Substitutions in a minibinder directed at a CheW-like domain

The target was a CheW-like domain-containing protein from Trichococcus, and the sequence used may represent a single domain of it. Its binding site lay mainly on strands, where hydrophobic side chains sat alongside charged ones.

Target sequence: MKKFIVFICSQQQFAIPIEIIEKILPLGKATLIPEASPYVAGVIQYNGDTMPIVDLSKRLFDNEMEITELSKIIVVSDNDLRFGIAVDSVVSVSEFDEELPTVNGNVENKVQYIEHLFKTDTDIIIHIDINALFHPDGREELVALNG

Starting binder sequence: SQREEAYVHLEHLAKLVKKYKASKDPKEKEKLARKIEGQLEVIYIMFSKEDAIAAAEELAKEIGSPEVLEAVKKVMNGVSVEEAAKELVEELNQ

In silico complex, binder last:
Amino acid sequence: MKKFIVFICSQQQFAIPIEIIEKILPLGKATLIPEASPYVAGVIQYNGDTMPIVDLSKRLFDNEMEITELSKIIVVSDNDLRFGIAVDSVVSVSEFDEELPTVNGNVENKVQYIEHLFKTDTDIIIHIDINALFHPDGREELVALNG
Amino acid sequence: SQREEAYVHLEHLAKLVKKYKASKDPKEKEKLARKIEGQLEVIYIMFSKEDAIAAAEELAKEIGSPEVLEAVKKVMNGVSVEEAAKELVEELNQ
């Protein structure tokens, strides 16, 4: 059993491992970057550095995000990149069994960033792999916006 | 405001605590204990010490959840979320 943050984008529930999350912030105004990818909402200052913000609804569904007082930035990092994920809301921290078979259904096999579909009594929660979310060019763009 | 949002998450934590105290099913209690730890972790990750403690103090005044306030103070003062949640659950079993 492993801990995940559960959040909402475009009326769907998603999960990412809590261990890759540095902080959750209110979604504020970001500085727009000319000619950035459509899902780059902009950059913000974070702990003295520049950090790019990804509009996850735009990246996953090409949907415009409705920004409310519940909207959050989930700050994630790995060895090479720190970025913020703009989400509609944060729901909970939940435990899921990663040792359930990776669903080899048509959707998960065709979409690289989907690791697992967690099923609850009432909901399906989509576990996404942040490291697979972007093609190499998209990842290079985010790295270039880190400062 | 951040304090108002912290209050909402603390209300959810208090509801989980109430369900834990009312449950007679050991399996349900184990599941609730994990949810309590998860909710305490959300509060730790999302809010500053000042906002989380202020919201927890307001909650304790309004609905009398002193155990929630104590757990929040512990985690915001450096006790791990896992240990603070364990201590909270142990107190509820008294």

The starting design was a 94-residue minibinder. From its first helix, Q2 packed on target P26 and E5 formed a salt bridge with target K72. From its second, V42, I45 and M46 covered a patch including target I18, I24, V90 and V93, while E37 and E41 paired with target K3, and R34 with target E95. All structures and changes in binding were computed, and none was confirmed by measurement.

The first mutant, E to L at position 5, was predicted to underperform the running best, which was the starting design. Leucine could not reproduce the glutamate's salt bridge with target K72, and no reliable bound arrangement emerged. Losing that charge pair was a plausible cause.

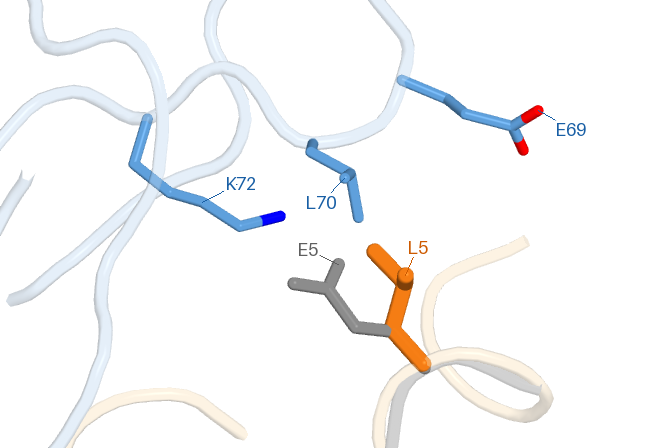
E to L at position 5, laid onto the earlier pose near target E69, L70 and K72, with the old side chain gray, the new one orange and target residues blue. Here and below, any dashes link polar atoms that lie close in one sampled model; the text goes by what most predictions agree on, which may be fewer bonds.

Combining Q to R at position 2 with E to D at position 41 left predicted engagement comparable to the running best, and neither was retained. Arginine rested on target P26 as glutamine had. The shorter aspartate preserved the salt bridge with target K3 and the packing on I18, and also packed on K3 and V93, so the chemistry changed little.

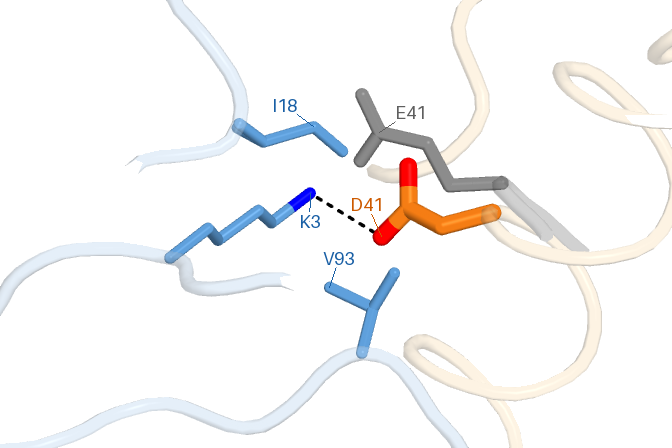
E to D at position 41, with target K3, I18 and V93.

For Q to F at position 2, the predicted result was a loss of binding. Glutamine had lain against target P26, but the mutant could not be placed with confidence. Although aromatic rings often stack well on proline, this position near the binder's terminus may have suited a flexible, polar side chain better.

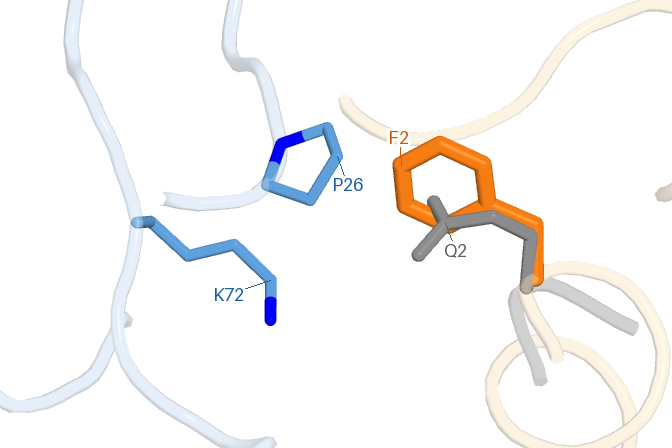
Q to F at position 2, with target P26 and K72.

With Q to W at position 2 and E to W at position 5, computed binding strength seemed lower than for the running best. Bulky rings replaced both the glutamine on target P26 and the glutamate paired with K72, and the binding mode became uncertain. Either substitution could have been responsible.

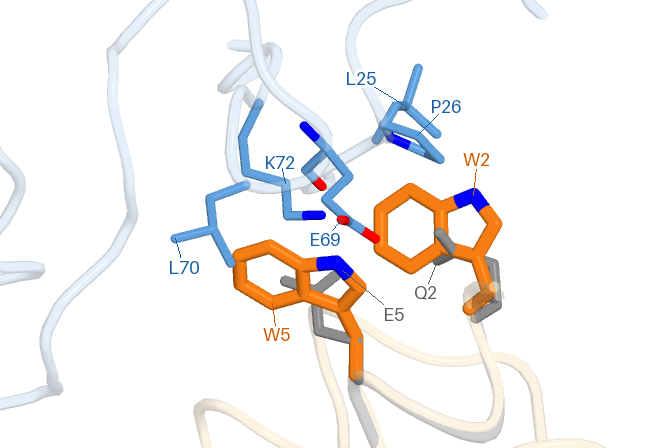
Tryptophan at positions 2 and 5, laid onto the earlier pose near target L25, P26, E69, L70 and K72.

The next mutant carried E to R at position 41 and was predicted to be neither stronger nor weaker than the running best, which stayed in place. Packing on target I18 persisted, but the salt bridge with K3 gave way to a close approach of like charges. Tolerance of this reversal suggested that the bridge contributed little.

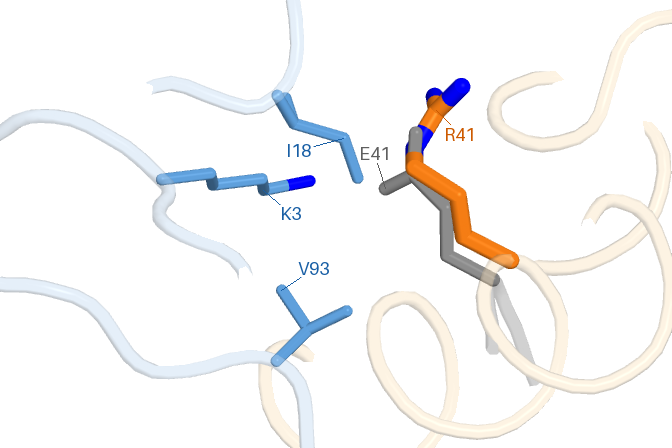
E to R at position 41, with target K3, I18 and V93.

The same reversal on the first helix, E to R at position 5, fell short of the running best in predicted binding. No dependable pose was obtained. Arginine would have presented a positive charge to target K72, its former salt-bridge partner, and this pairing appeared less dispensable than the one at position 41.

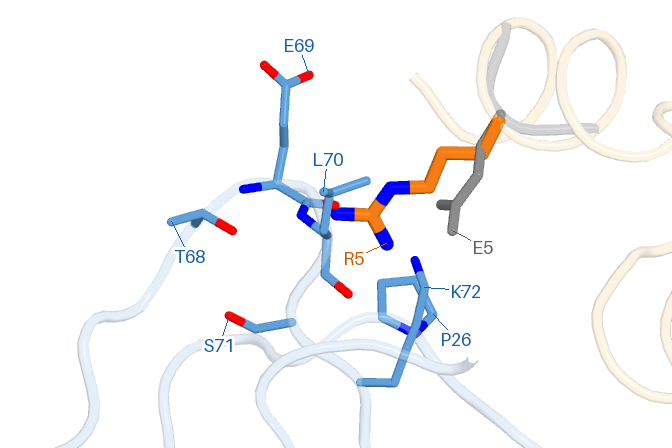
E to R at position 5, laid onto the earlier pose near target P26, T68, E69, L70, S71 and K72.

Changing E to K at position 5 reduced predicted engagement relative to the running best. Lysine likewise could not pair with target K72, and its complex was poorly defined. Repulsion may have contributed, although the leucine result suggested that removing the acid was enough.

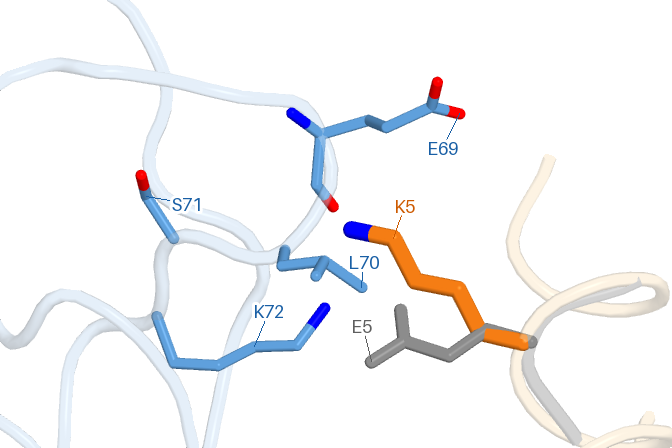
E to K at position 5, laid onto the earlier pose near target E69, L70, S71 and K72.

For Q to R at position 2 together with E to L at position 37, the prediction was a loss of binding. The original residues had contacted target P26 and K3, respectively, but the new contacts could not be assigned reliably. Because R2 had been tolerated in another pairing, suspicion fell on the leucine, which removed a salt bridge, though it was not tested alone.

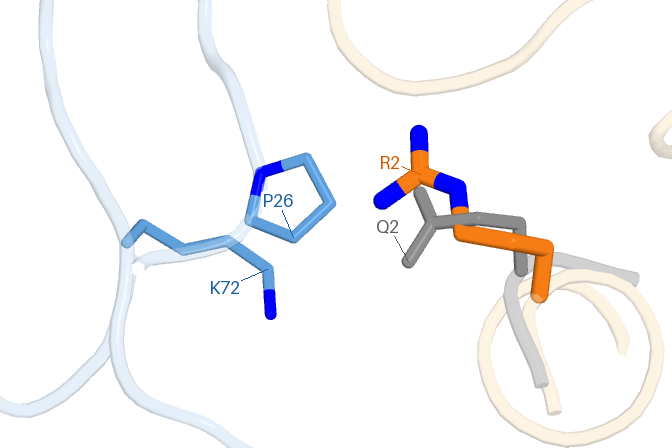
Q to R at position 2, with target P26 and K72.

Modelled binding for E to Y at position 5 seemed weaker than for the running best. Tyrosine can form hydrogen bonds but lacks the charge that had paired with target K72, and the mutant found no convincing placement. Aliphatic, basic and aromatic replacements had thus fared alike, pointing to a need for the carboxylate.

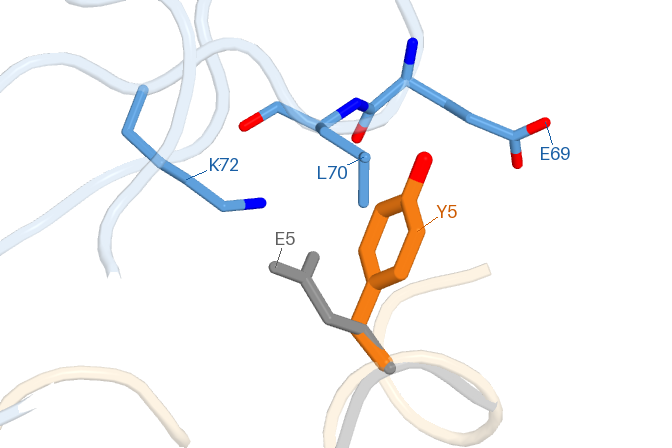
E to Y at position 5, laid onto the earlier pose near target E69, L70 and K72.

A mutant bearing E to K at position 5 and E to R at position 37 was predicted to be a weaker binder than the running best. It gave up the acids paired with target K72 and K3, and its orientation was unresolved. Lysine at position 5 had been unfavorable alone, so the result said little about position 37.

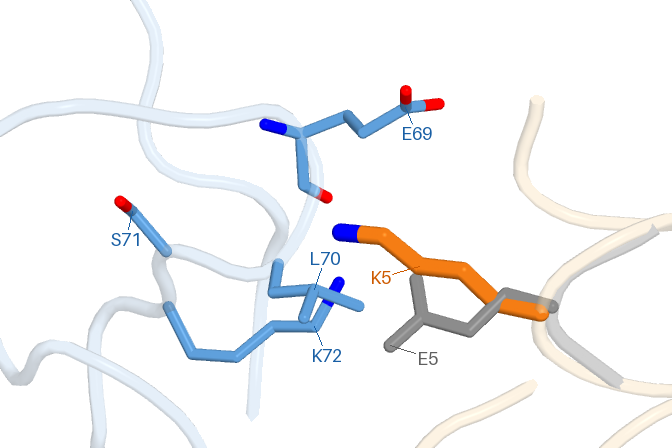
E to K at position 5, laid onto the earlier pose near target E69, L70, S71 and K72.

The mutant with M to K at position 46 was expected to underperform the running best. Methionine had packed against target I24, K72 and V90, whereas the lysine mutant yielded no trustworthy complex. A positive charge among hydrophobic side chains and beside another lysine was probably costly.

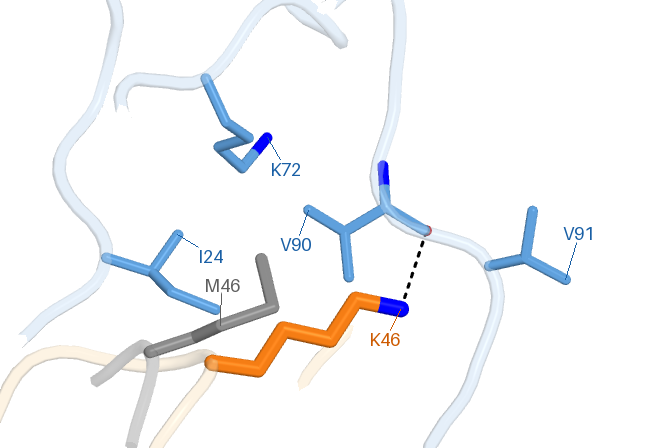
M to K at position 46, with target I24, K72, V90 and V91.

Pairing E to R at position 41 with M to L at position 46 lowered predicted engagement relative to the running best. Neither the former contacts with target K3 and I18 nor those with I24, K72 and V90 could be confirmed, as the pose was uncertain. Since R41 alone had been neutral, leucine was the likelier cause, perhaps because its branched side chain lacked methionine's reach and flexibility. A joint effect remained possible.

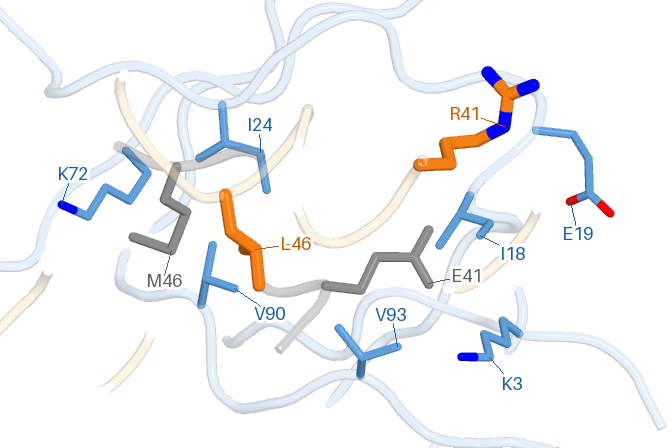
M to L at position 46 and E to R at position 41, with target K3, I18, E19, I24, K72, V90 and V93.

For E to R at position 37 alone, the prediction was essentially no change in binding, and the substitution was not kept. The glutamate had packed and paired with target K3, while arginine formed a salt bridge with target E95 instead. With partners of both signs within reach, one bridge apparently compensated for the other, an option that leucine had lacked.

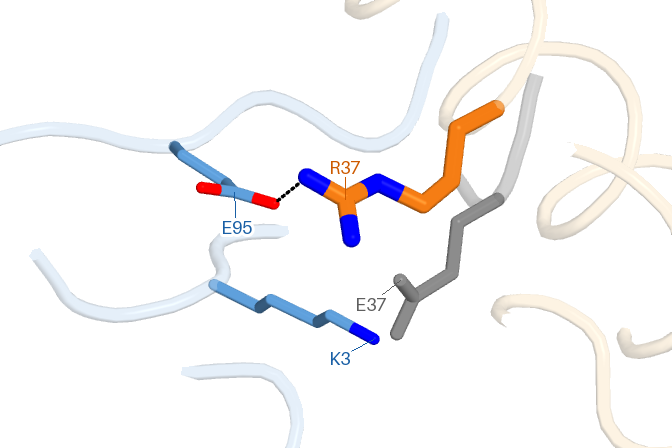
E to R at position 37, with target K3 and E95.

With G to N at position 38, predicted binding strength was far higher than for the running best, and this mutant took its place. Glycine, having no side chain, had only grazed target V93. Asparagine packed on that valine and hydrogen-bonded to target E95. It probably filled an unused space in the second helix's contact surface, with an amide suited to the charged surroundings.

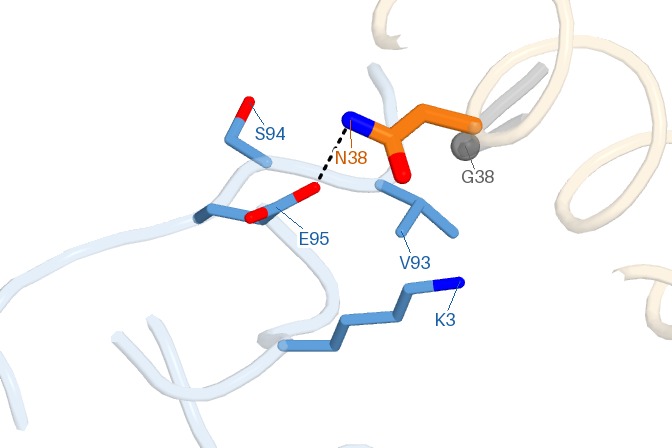
G to N at position 38, with target K3, V93, S94 and E95.

Built on the N38 design, the mutant with E to F at position 41 and I to L at position 45 was predicted to be much the stronger binder and became the running best. Phenylalanine gave up the salt bridge with target K3 but packed on K3, I18 and V93, where a ring could cover both hydrophobic residues and the lysine's aliphatic stem. Leucine kept isoleucine's packing on target I18, I21 and I24 and added a backbone-to-backbone hydrogen bond with I24. Neither substitution was tested alone, so the gain belonged to the pair.

Elsewhere, binder E37 gained packing on target K3 but came near the like-charged E95. The first helix lost hydrogen bonds from the S1 backbone to target E69 and from Q2 to target K72, as well as E5's packing on target L70. A better fit along the second helix presumably outweighed these costs.

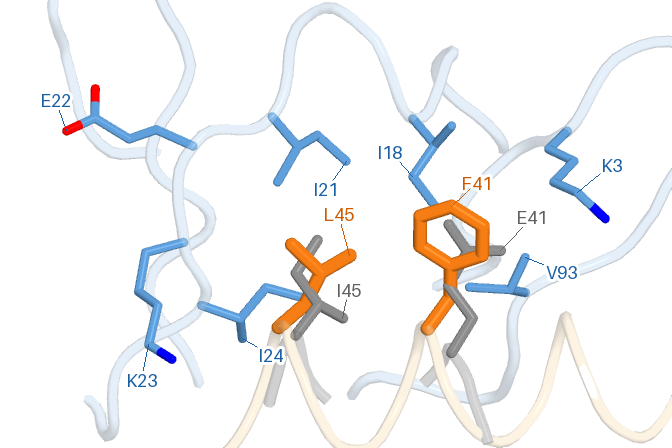
I to L at position 45 and E to F at position 41, with target K3, I18, I21, E22, K23, I24 and V93.

The mutant with F to W at position 41 paralleled the running best in predicted binding, and phenylalanine was retained. Tryptophan packed on the same target residues, K3, I18 and V93. Binder E37 no longer lay close to target E95, but binder L45 lost its contact with target I18, so the larger ring seemed to offer no net benefit.

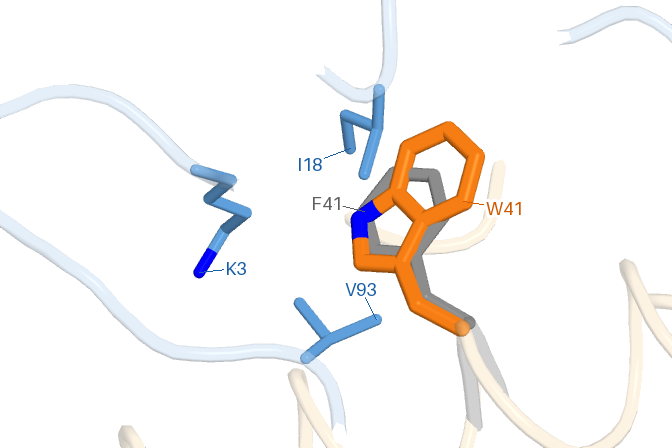
F to W at position 41, with target K3, I18 and V93.

The best design overall therefore carried G to N at position 38, E to F at position 41 and I to L at position 45. Its interface was modelled with confidence, and its predicted binding far exceeded that of the starting design.

Final binder sequence: SQREEAYVHLEHLAKLVKKYKASKDPKEKEKLARKIENQLFVIYLMFSKEDAIAAAEELAKEIGSPEVLEAVKKVMNGVSVEEAAKELVEELNQ

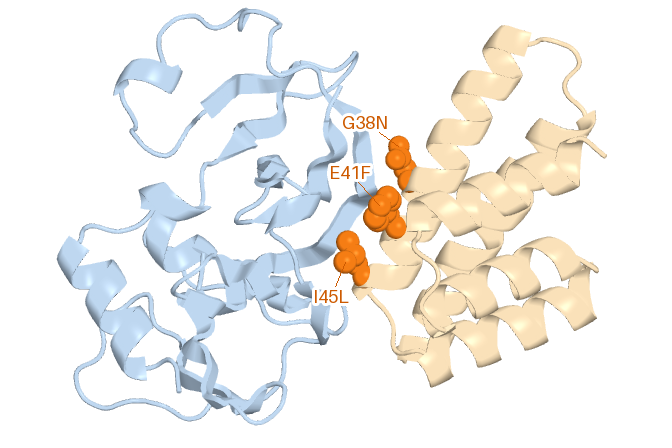
The final complex, with the target pale blue, the binder pale orange and the side chains that differ from the start as orange spheres.

Taken together, the predictions favored a binder whose second helix covered the target's hydrophobic patch. This meant an aromatic ring at position 41 against target K3, I18 and V93, combined with leucine at 45 against I18, I21 and I24, alongside valine at 42 on S92 and V93 and methionine at 46 on I24, K72 and V90. Position 38 favored asparagine over glycine; in the final model it packed on target V93 and hydrogen-bonded to K3 in place of E95. Hydrogen bonds involving backbone atoms also linked binder Y44 and F47 to target K23.

Around this core, the predictions favored glutamate at binder position 5 opposite target K72, a flexible polar residue at 2 against P26, and either charge at 37, with binder R34 remaining paired to target E95. They argued against replacing E5 with hydrophobic or basic residues, placing an aromatic ring at position 2, or putting lysine at 46, and more tentatively against leucine at 37 or 46.